Designing a minibinder for a DUF2846 domain-containing protein

The target, a DUF2846 domain-containing protein from Burkholderiales: MTPIRTLALALAATTMVGCASFKPGDKTAEAELKKFATVPGKSSLYVCREKAAFVAAGVSSNVLVNKQDVGTVKPNTFVHAIVEPGKHEVQLKNDGMMSVATPTISIETKPNELAFLWVGVTGGGWGVYTIDHFRNATEGMGCVADATYSVKAM

The starting minibinder, 91 residues long: DEAAEEALKAGLKLAKELFEDNGLDPFPKNPDNVKIELIEKAIDKRPSPSGKIDTYDVYGFKLTDKDGKSYLMAVVKDEKGRYYLAIRKAN

Here is the predicted structure of the unmutated complex.
Amino acid sequence: MTPIRTLALALAATTMVGCASFKPGDKTAEAELKKFATVPGKSSLYVCREKAAFVAAGVSSNVLVNKQDVGTVKPNTFVHAIVEPGKHEVQLKNDGMMSVATPTISIETKPNELAFLWVGVTGGGWGVYTIDHFRNATEGMGCVADATYSVKAM
Amino acid sequence: DEAAEEALKAGLKLAKELFEDNGLDPFPKNPDNVKIELIEKAIDKRPSPSGKIDTYDVYGFKLTDKDGKSYLMAVVKDEKGRYYLAIRKAN
């Protein structure tokens, strides 16, 4: 038993955690979410970030739905929320102070709806986040089906 | 450039909201006493998930107050006329 090695591993893990803030969701829950079943009387909201073409695209953002953190999107990930029908504000927010955009989109959802939003990054080297609707539900389902489920990190 | 000035106005509004949302003093604290330099004007084209190319107008600014505090501010305009912001300290 070597407490020095334990301390070194804990310090290394702490420093690495500050870079990504990503927590994958339960795989059984992910499989159920990928069935795209409606939730009776509620709205089911997916926010998806598609795969990035280049390897250094480690840019990530926390997703807030009605000011509640539902997880982090990075390339090839999605978050999910069950919400009441009506108006919602969806916001992207980074941990870093004042280094990226924090777009907010207002959406309206219906009972029994699957709603899909797309997160992108543009602006060349500036790393400016965008959020918008997919053109249709089929594209949204395609993004989610190919992605990993992300949940709120501790 | 009228487009760049419009983007600047939108960017300053978004930056004010961002600073307030994070509990920070607004920057510029006094917009009448800030040096503004347009340092980039570009077009960024990005494939959407459907493969359609989305076009973004990109405006980069350097903002410097009278005390020498400065920020780099990118303002991006999409095809729907919506503005997006990224801002970070320059010094």

The site is a set of target strands and loops, with hydrophobic side chains such as Val100, Trp118, Trp126 and Val128 and charged ones such as Lys93, Asp95, Asp132 and Arg135. The binder faces it with four strands, their loops and its first helix. All structures and binding outcomes here come from computer prediction, not experiment. Each candidate is built from the running best, initially the starting design, and compared with it.

1. Is Y56E + I87L + R88M a neutral change for binding? No, it is predicted to be highly detrimental. Binder Tyr56, in strand 2, rests on target Thr122, while Ile87 and Arg88 in strand 4 only graze target Met98. Trading the ring for a charge may cost packing, but the candidate has no reliable pose in which to check.

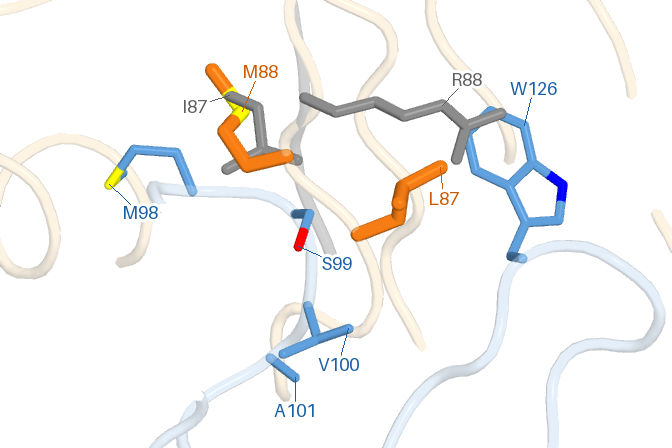
I87L + R88M near target Met98 and Ser99, overlaid on the earlier pose, with old side chains gray, new ones orange and target residues blue. Here and below, any dashes link polar atoms that lie close in one sampled model; the text goes by what most predictions agree on, which may be fewer bonds.

2. Would V76I + A86I + I87A bind any differently from the running best? Yes, far more weakly, by prediction. Binder Val76 in strand 3 meets target Val128, and Ala86 in strand 4 meets target Val100. Enlarging both may crowd the interface, though Ile87 is also shortened and no dependable complex emerges.

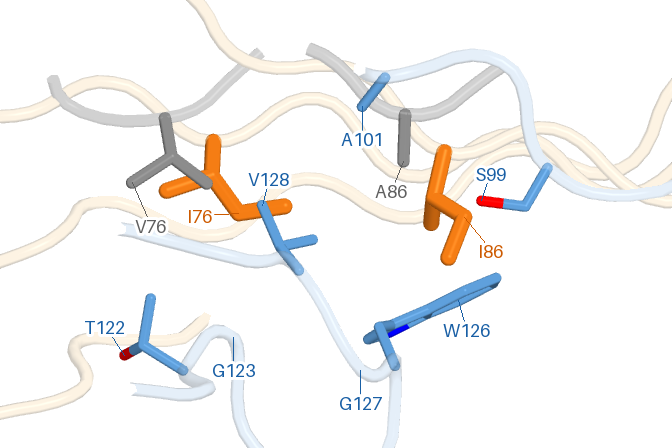
A86I + V76I near target Ser99, Trp126 and Val128.

3. Does A74R + A86F + I87A increase binding, decrease it or leave it unchanged? Predicted binding decreases sharply. Binder Ala74, in strand 3, lies against target Trp126. Arginine there and phenylalanine at 86 plausibly need more room than the alanines leave, but the placement is too uncertain to tell.

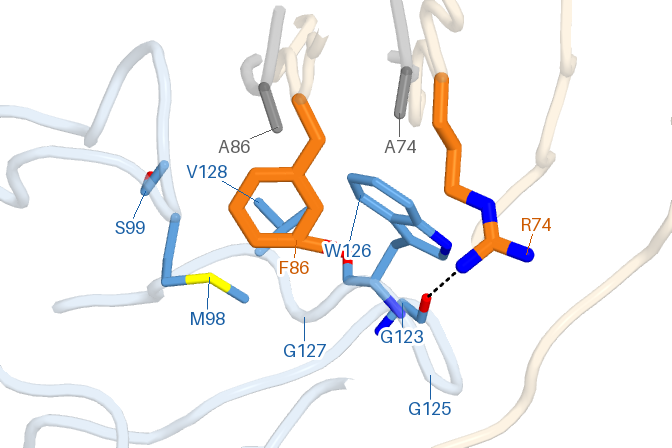
A86F + A74R near target Met98, Trp126 and Val128.

4. Would L18F + S50D + M73L be a step backward? No, the prediction is more like standing still. In the binder's helix, Phe18 reaches target Val100 and Thr102, where leucine had no lasting contact. Binder loop residue 50 swaps its hydrogen bond with target Arg135 for a salt bridge, and 73 still only brushes target Trp126. The added contacts bring no net gain, so the starting design stays.

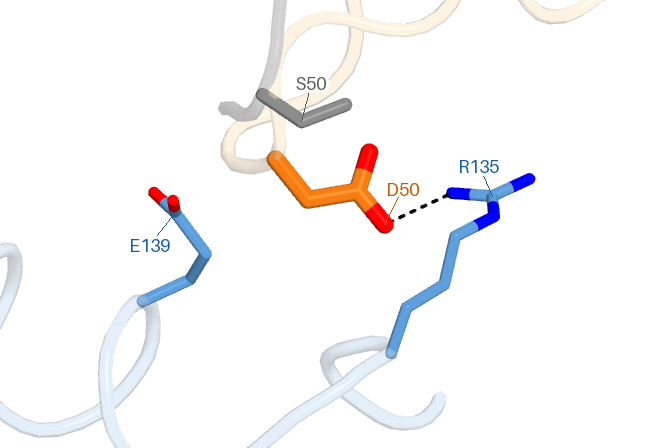
S50D beside target Arg135 and Glu139.

5. Can K52F + G60K + R88Q be regarded as beneficial? No, it is predicted to be inconsequential. In binder strand 2, Phe52 leans on target Arg135 as lysine did, and Lys60 adds packing on target Trp126 and a hydrogen bond to the target's Gly124 backbone. Binder Gln88 settles against target Met98, but binder Glu40 loses its hydrogen bond to Trp126. Gains and losses may cancel, and nothing is kept.

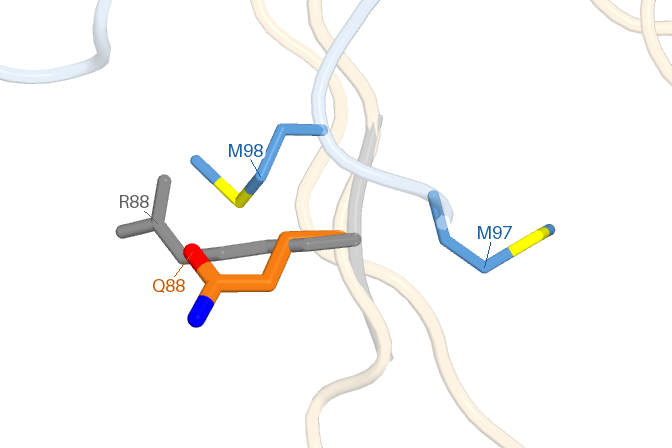
R88Q beside target Met97 and Met98, with the old binder overlaid on the new pose.

6. Is D44K + G60F + L85W neutral for binding? No, the computed effect is severely detrimental, with no trustworthy pose. Binder Asp44, in strand 1, hydrogen-bonds to target Thr122 and the backbone of Gly123 and Gly124. Lysine cannot accept such bonds, and the large rings at binder 60 and 85, previously light contacts, may fit poorly.

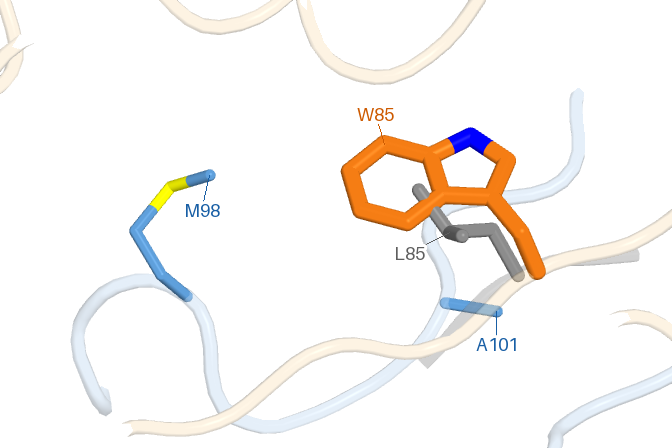
L85W near target Met98 and Ala101, overlaid on the earlier pose.

7. Would N22S + D44F + Y84S bind any differently from the running best? Yes, more strongly in the prediction. Binder Phe44 replaces aspartate's hydrogen bonds with packing on target Thr122 and Gly124; a flat ring can lie close against glycine. In strand 4, binder Ser84 gives up tyrosine's packing on target Pro103 and Thr130 but hydrogen-bonds to Thr130 and the Tyr129 backbone. On the helix, binder Ser22 meets target Asp95, and binder Asp21 gains a salt bridge to target Lys93. The smaller serines may allow a closer approach, though credit cannot be divided. This becomes the running best.

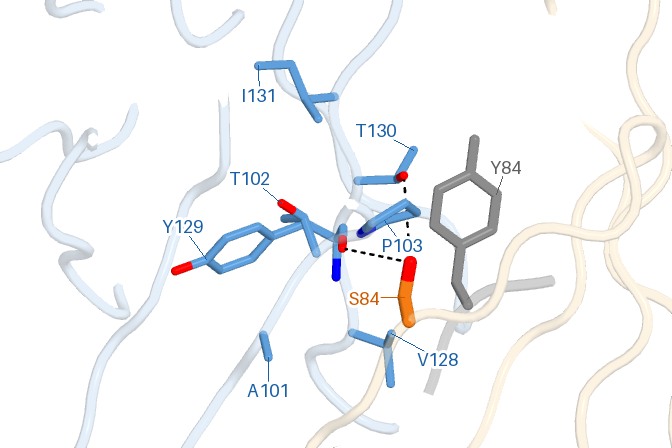
Y84S near target Pro103, Tyr129 and Thr130.

8. Does F19W + E40Q + V76F raise binding, lower it or leave it alone? It greatly lowers predicted binding. Binder Phe19, on the helix, touches target Ser99, Glu40 in strand 1 hydrogen-bonds to target Trp126, and Val76 fits against target Thr122 and Val128. Extra bulk at 19 or 76 could be responsible, but no credible pose confirms it.

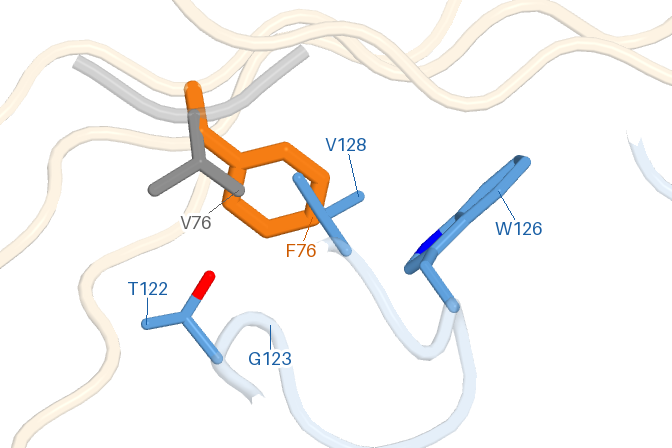
V76F near target Thr122, Trp126 and Val128.

9. Would F19E + V76G + A86G be a step backward? Yes, predicted binding worsens. Binder Glu19 loses the contact with target Ser99, and the glycines surrender the packing of 76 and 86 on target Val128. The salt bridge from binder Lys80 to target Asp132 also disappears. Glycine probably leaves gaps and loosens the strands.

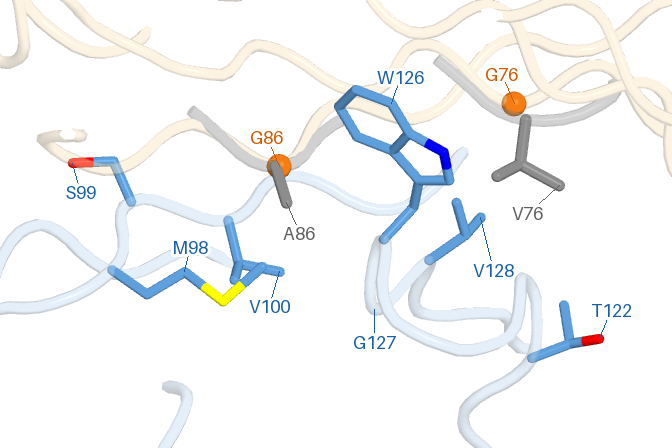
A86G + V76G near target Ser99, Thr122 and Val128.

10. Can L18V + R46V + L85I be considered beneficial? No, it is modelled as very detrimental, and the binder's placement becomes uncertain. Binder Arg46, in strand 1, forms a salt bridge with target Glu50, lies on Trp118 and hydrogen-bonds to the Val121 backbone. Valine offers neither its charge nor its reach. The other substitutions may also disturb binder Leu18's packing and Leu85's backbone bond to target Ala101.

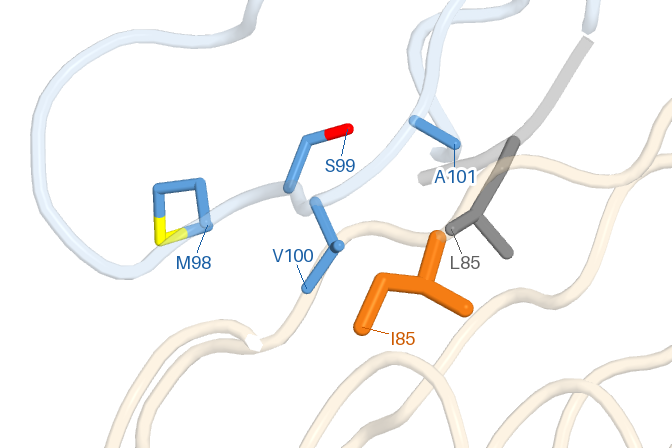
L85I near target Val100 and Ala101.

11. Is F19L + F44L + R82V a neutral change? No, predicted binding suffers badly. Binder Arg82, in strand 4, lies on target Pro103 and pairs with Asp132, a salt bridge valine cannot make. The leucines also remove the rings facing target Ser99, Thr122 and Gly124. Without a reliable pose, these losses cannot be separated.

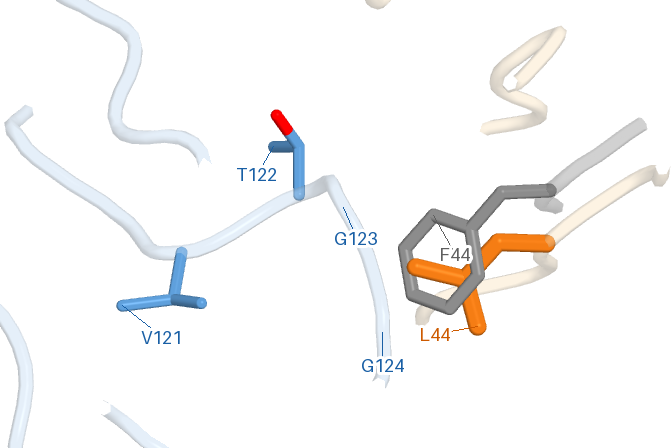
F44L near target Thr122, Gly123 and Gly124.

12. Would L24K + S48N + K52E bind differently from the running best? Yes, it is expected to bind more strongly. Binder loop residue Lys24 keeps leucine's packing on target Asp95 and adds a salt bridge. Binder Glu52 pairs with target Arg135, where lysine offered a like charge and no lasting contact. Binder Asn48, in strand 1, reaches target Trp118, and Ser50 gains hydrogen bonds to target Arg135 and Glu139, although binder Pro49 loses some contacts. Better charge matching is a likely explanation, and all three substitutions enter the running best.

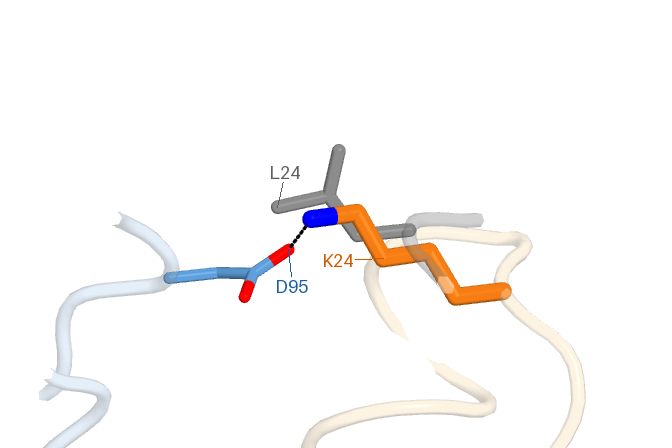
L24K beside target Asp95.

13. Does D21Q + P49L + D54T increase binding, decrease it or leave it unchanged? Predicted binding decreases. Binder Gln21 makes a hydrogen bond to target Lys93 in place of aspartate's salt bridge. Binder loop residue 49 keeps target Phe134 but trades Trp118 for Glu139, and binder Asn48 and Thr54 also lose touch with Trp118. The lost charge and proline's lost rigidity may both matter.

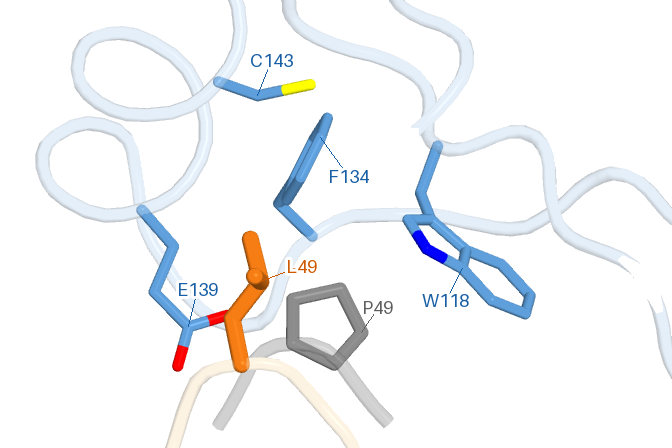
P49L near target Trp118, Phe134 and Glu139.

14. Would L18I + R82E + L85W be a step backward? Yes, a large one in the prediction, leaving no dependable pose. Glutamate at binder 82 would put a negative charge beside target Asp132. Isoleucine also reshapes binder 18, which rests on target Asp95, Ser99 and Val100, and tryptophan adds bulk where binder 85 bonds to the target backbone.

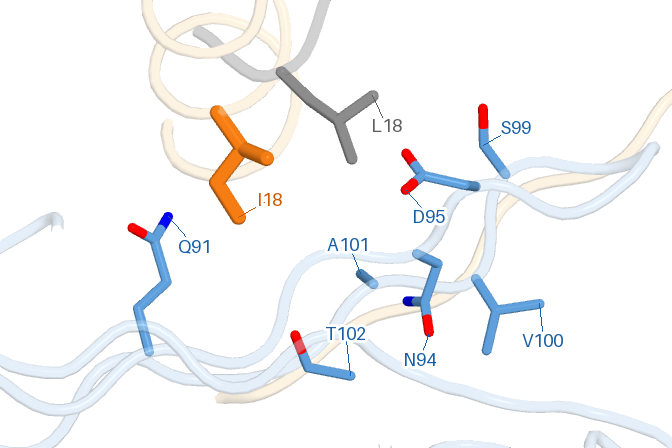
L18I near target Asp95, Ser99 and Val100.

15. Can R82S + Y83L + L85F be regarded as beneficial? No, it is predicted to be strongly detrimental. Binder Ser82 loses target Pro103 and Asp132, while Leu83, like tyrosine, only skims Pro103. Binder Phe85 keeps the backbone bond to target Ala101 and adds packing, yet the pose moves and binder Ser22 parts from target Asp95. Losing arginine's salt bridge is a plausible cause, though the larger ring may contribute.

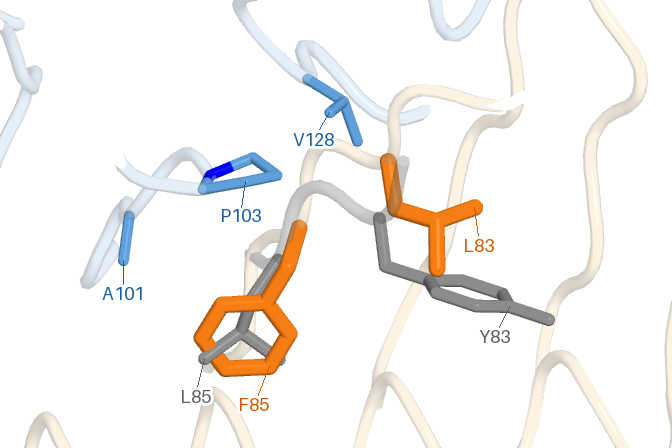
L85F + Y83L near target Ala101, Pro103 and Val128.

16. Is E40Y + Y83P + I87V neutral for binding? No, it is computed to be detrimental. Binder Tyr40 still touches target Trp126 but lacks glutamate's hydrogen bond. Binder Val87 preserves the backbone bond to target Ser99 and adds packing. Binder Pro83 remains a marginal contact, but proline may distort strand 4, and nearby Lys80 loses its salt bridge to target Asp132.

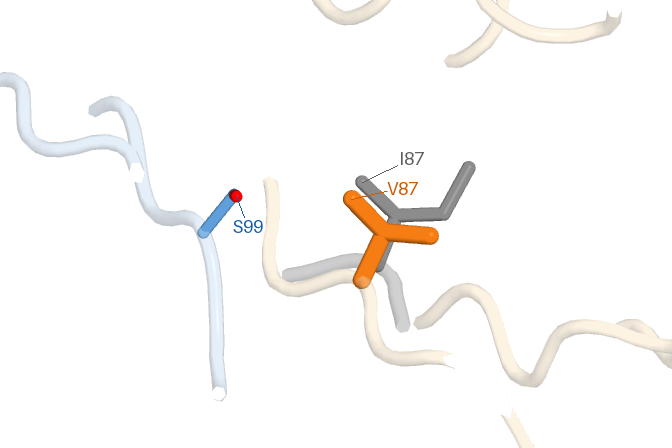
I87V beside target Ser99.

17. Would L18M + D54S + F61Y bind any differently from the running best? Yes, more weakly, by prediction. Binder Met18 keeps target Ser99 but exchanges Asp95 and Val100 for Lys93 and Ala101, and binder Lys24 loses its salt bridge to Asp95. In strand 2, binder Ser54 drops a faint contact with target Trp118, while Tyr61 still only grazes Trp126. Binder Ser50 also loses its hydrogen bond to target Arg135. These lost polar links may explain the decline.

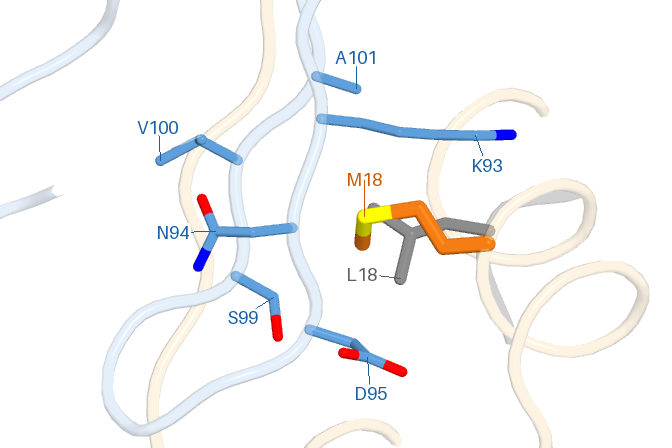
L18M near target Lys93, Asp95, Ser99 and Val100.

The best design overall is candidate 12, carrying N22S + L24K + D44F + S48N + K52E + Y84S. Its interface is confidently modelled, and its predicted binding is far better than the starting design's.

Its sequence: DEAAEEALKAGLKLAKELFEDSGKDPFPKNPDNVKIELIEKAIFKRPNPSGEIDTYDVYGFKLTDKDGKSYLMAVVKDEKGRYSLAIRKAN

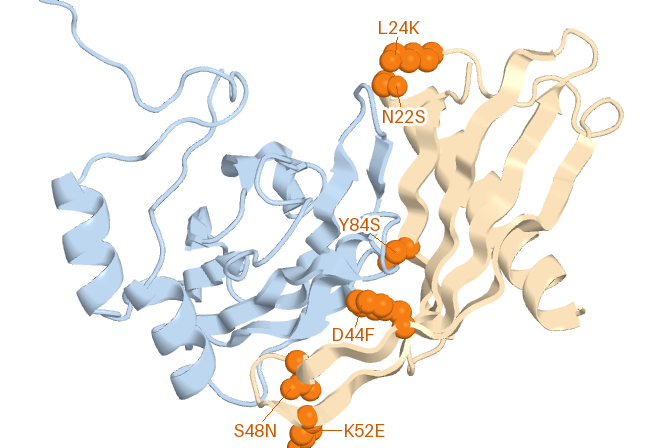
The whole final complex, with the target pale blue, the binder pale orange and side chains that differ from the start as orange spheres.

What does this target want from a binder? Substitutions came in threes, so preferences at single positions are inferences. The predictions favor matched charges: binder Asp21 for target Lys93, Lys24 for Asp95, Arg46 for Glu50, Glu52 for Arg135, and Lys80 and Arg82 for Asp132.

They also favor close, modest packing. Binder Ala74 lies on target Trp126, with binder Glu40 supplying a hydrogen bond, and binder Val76 and Ala86 cover target Val128. Binder Phe44 and Tyr56 lie against target Thr122, binder Asn48 and Pro49 against target Trp118, and binder Leu18 against target Ser99 and Val100. Small hydroxyl side chains suit binder 22, 50 and 84, while binder Leu85 and Ile87 pair their backbones with target Ala101 and Ser99.

The predictions argue against removing binder Arg46 or Arg82, against either extra bulk or glycine at 76 and 86, and against proline in strand 4. Every candidate that replaces binder Phe19, Leu85 or Ile87 is also predicted to bind worse, even when the substitution looks conservative.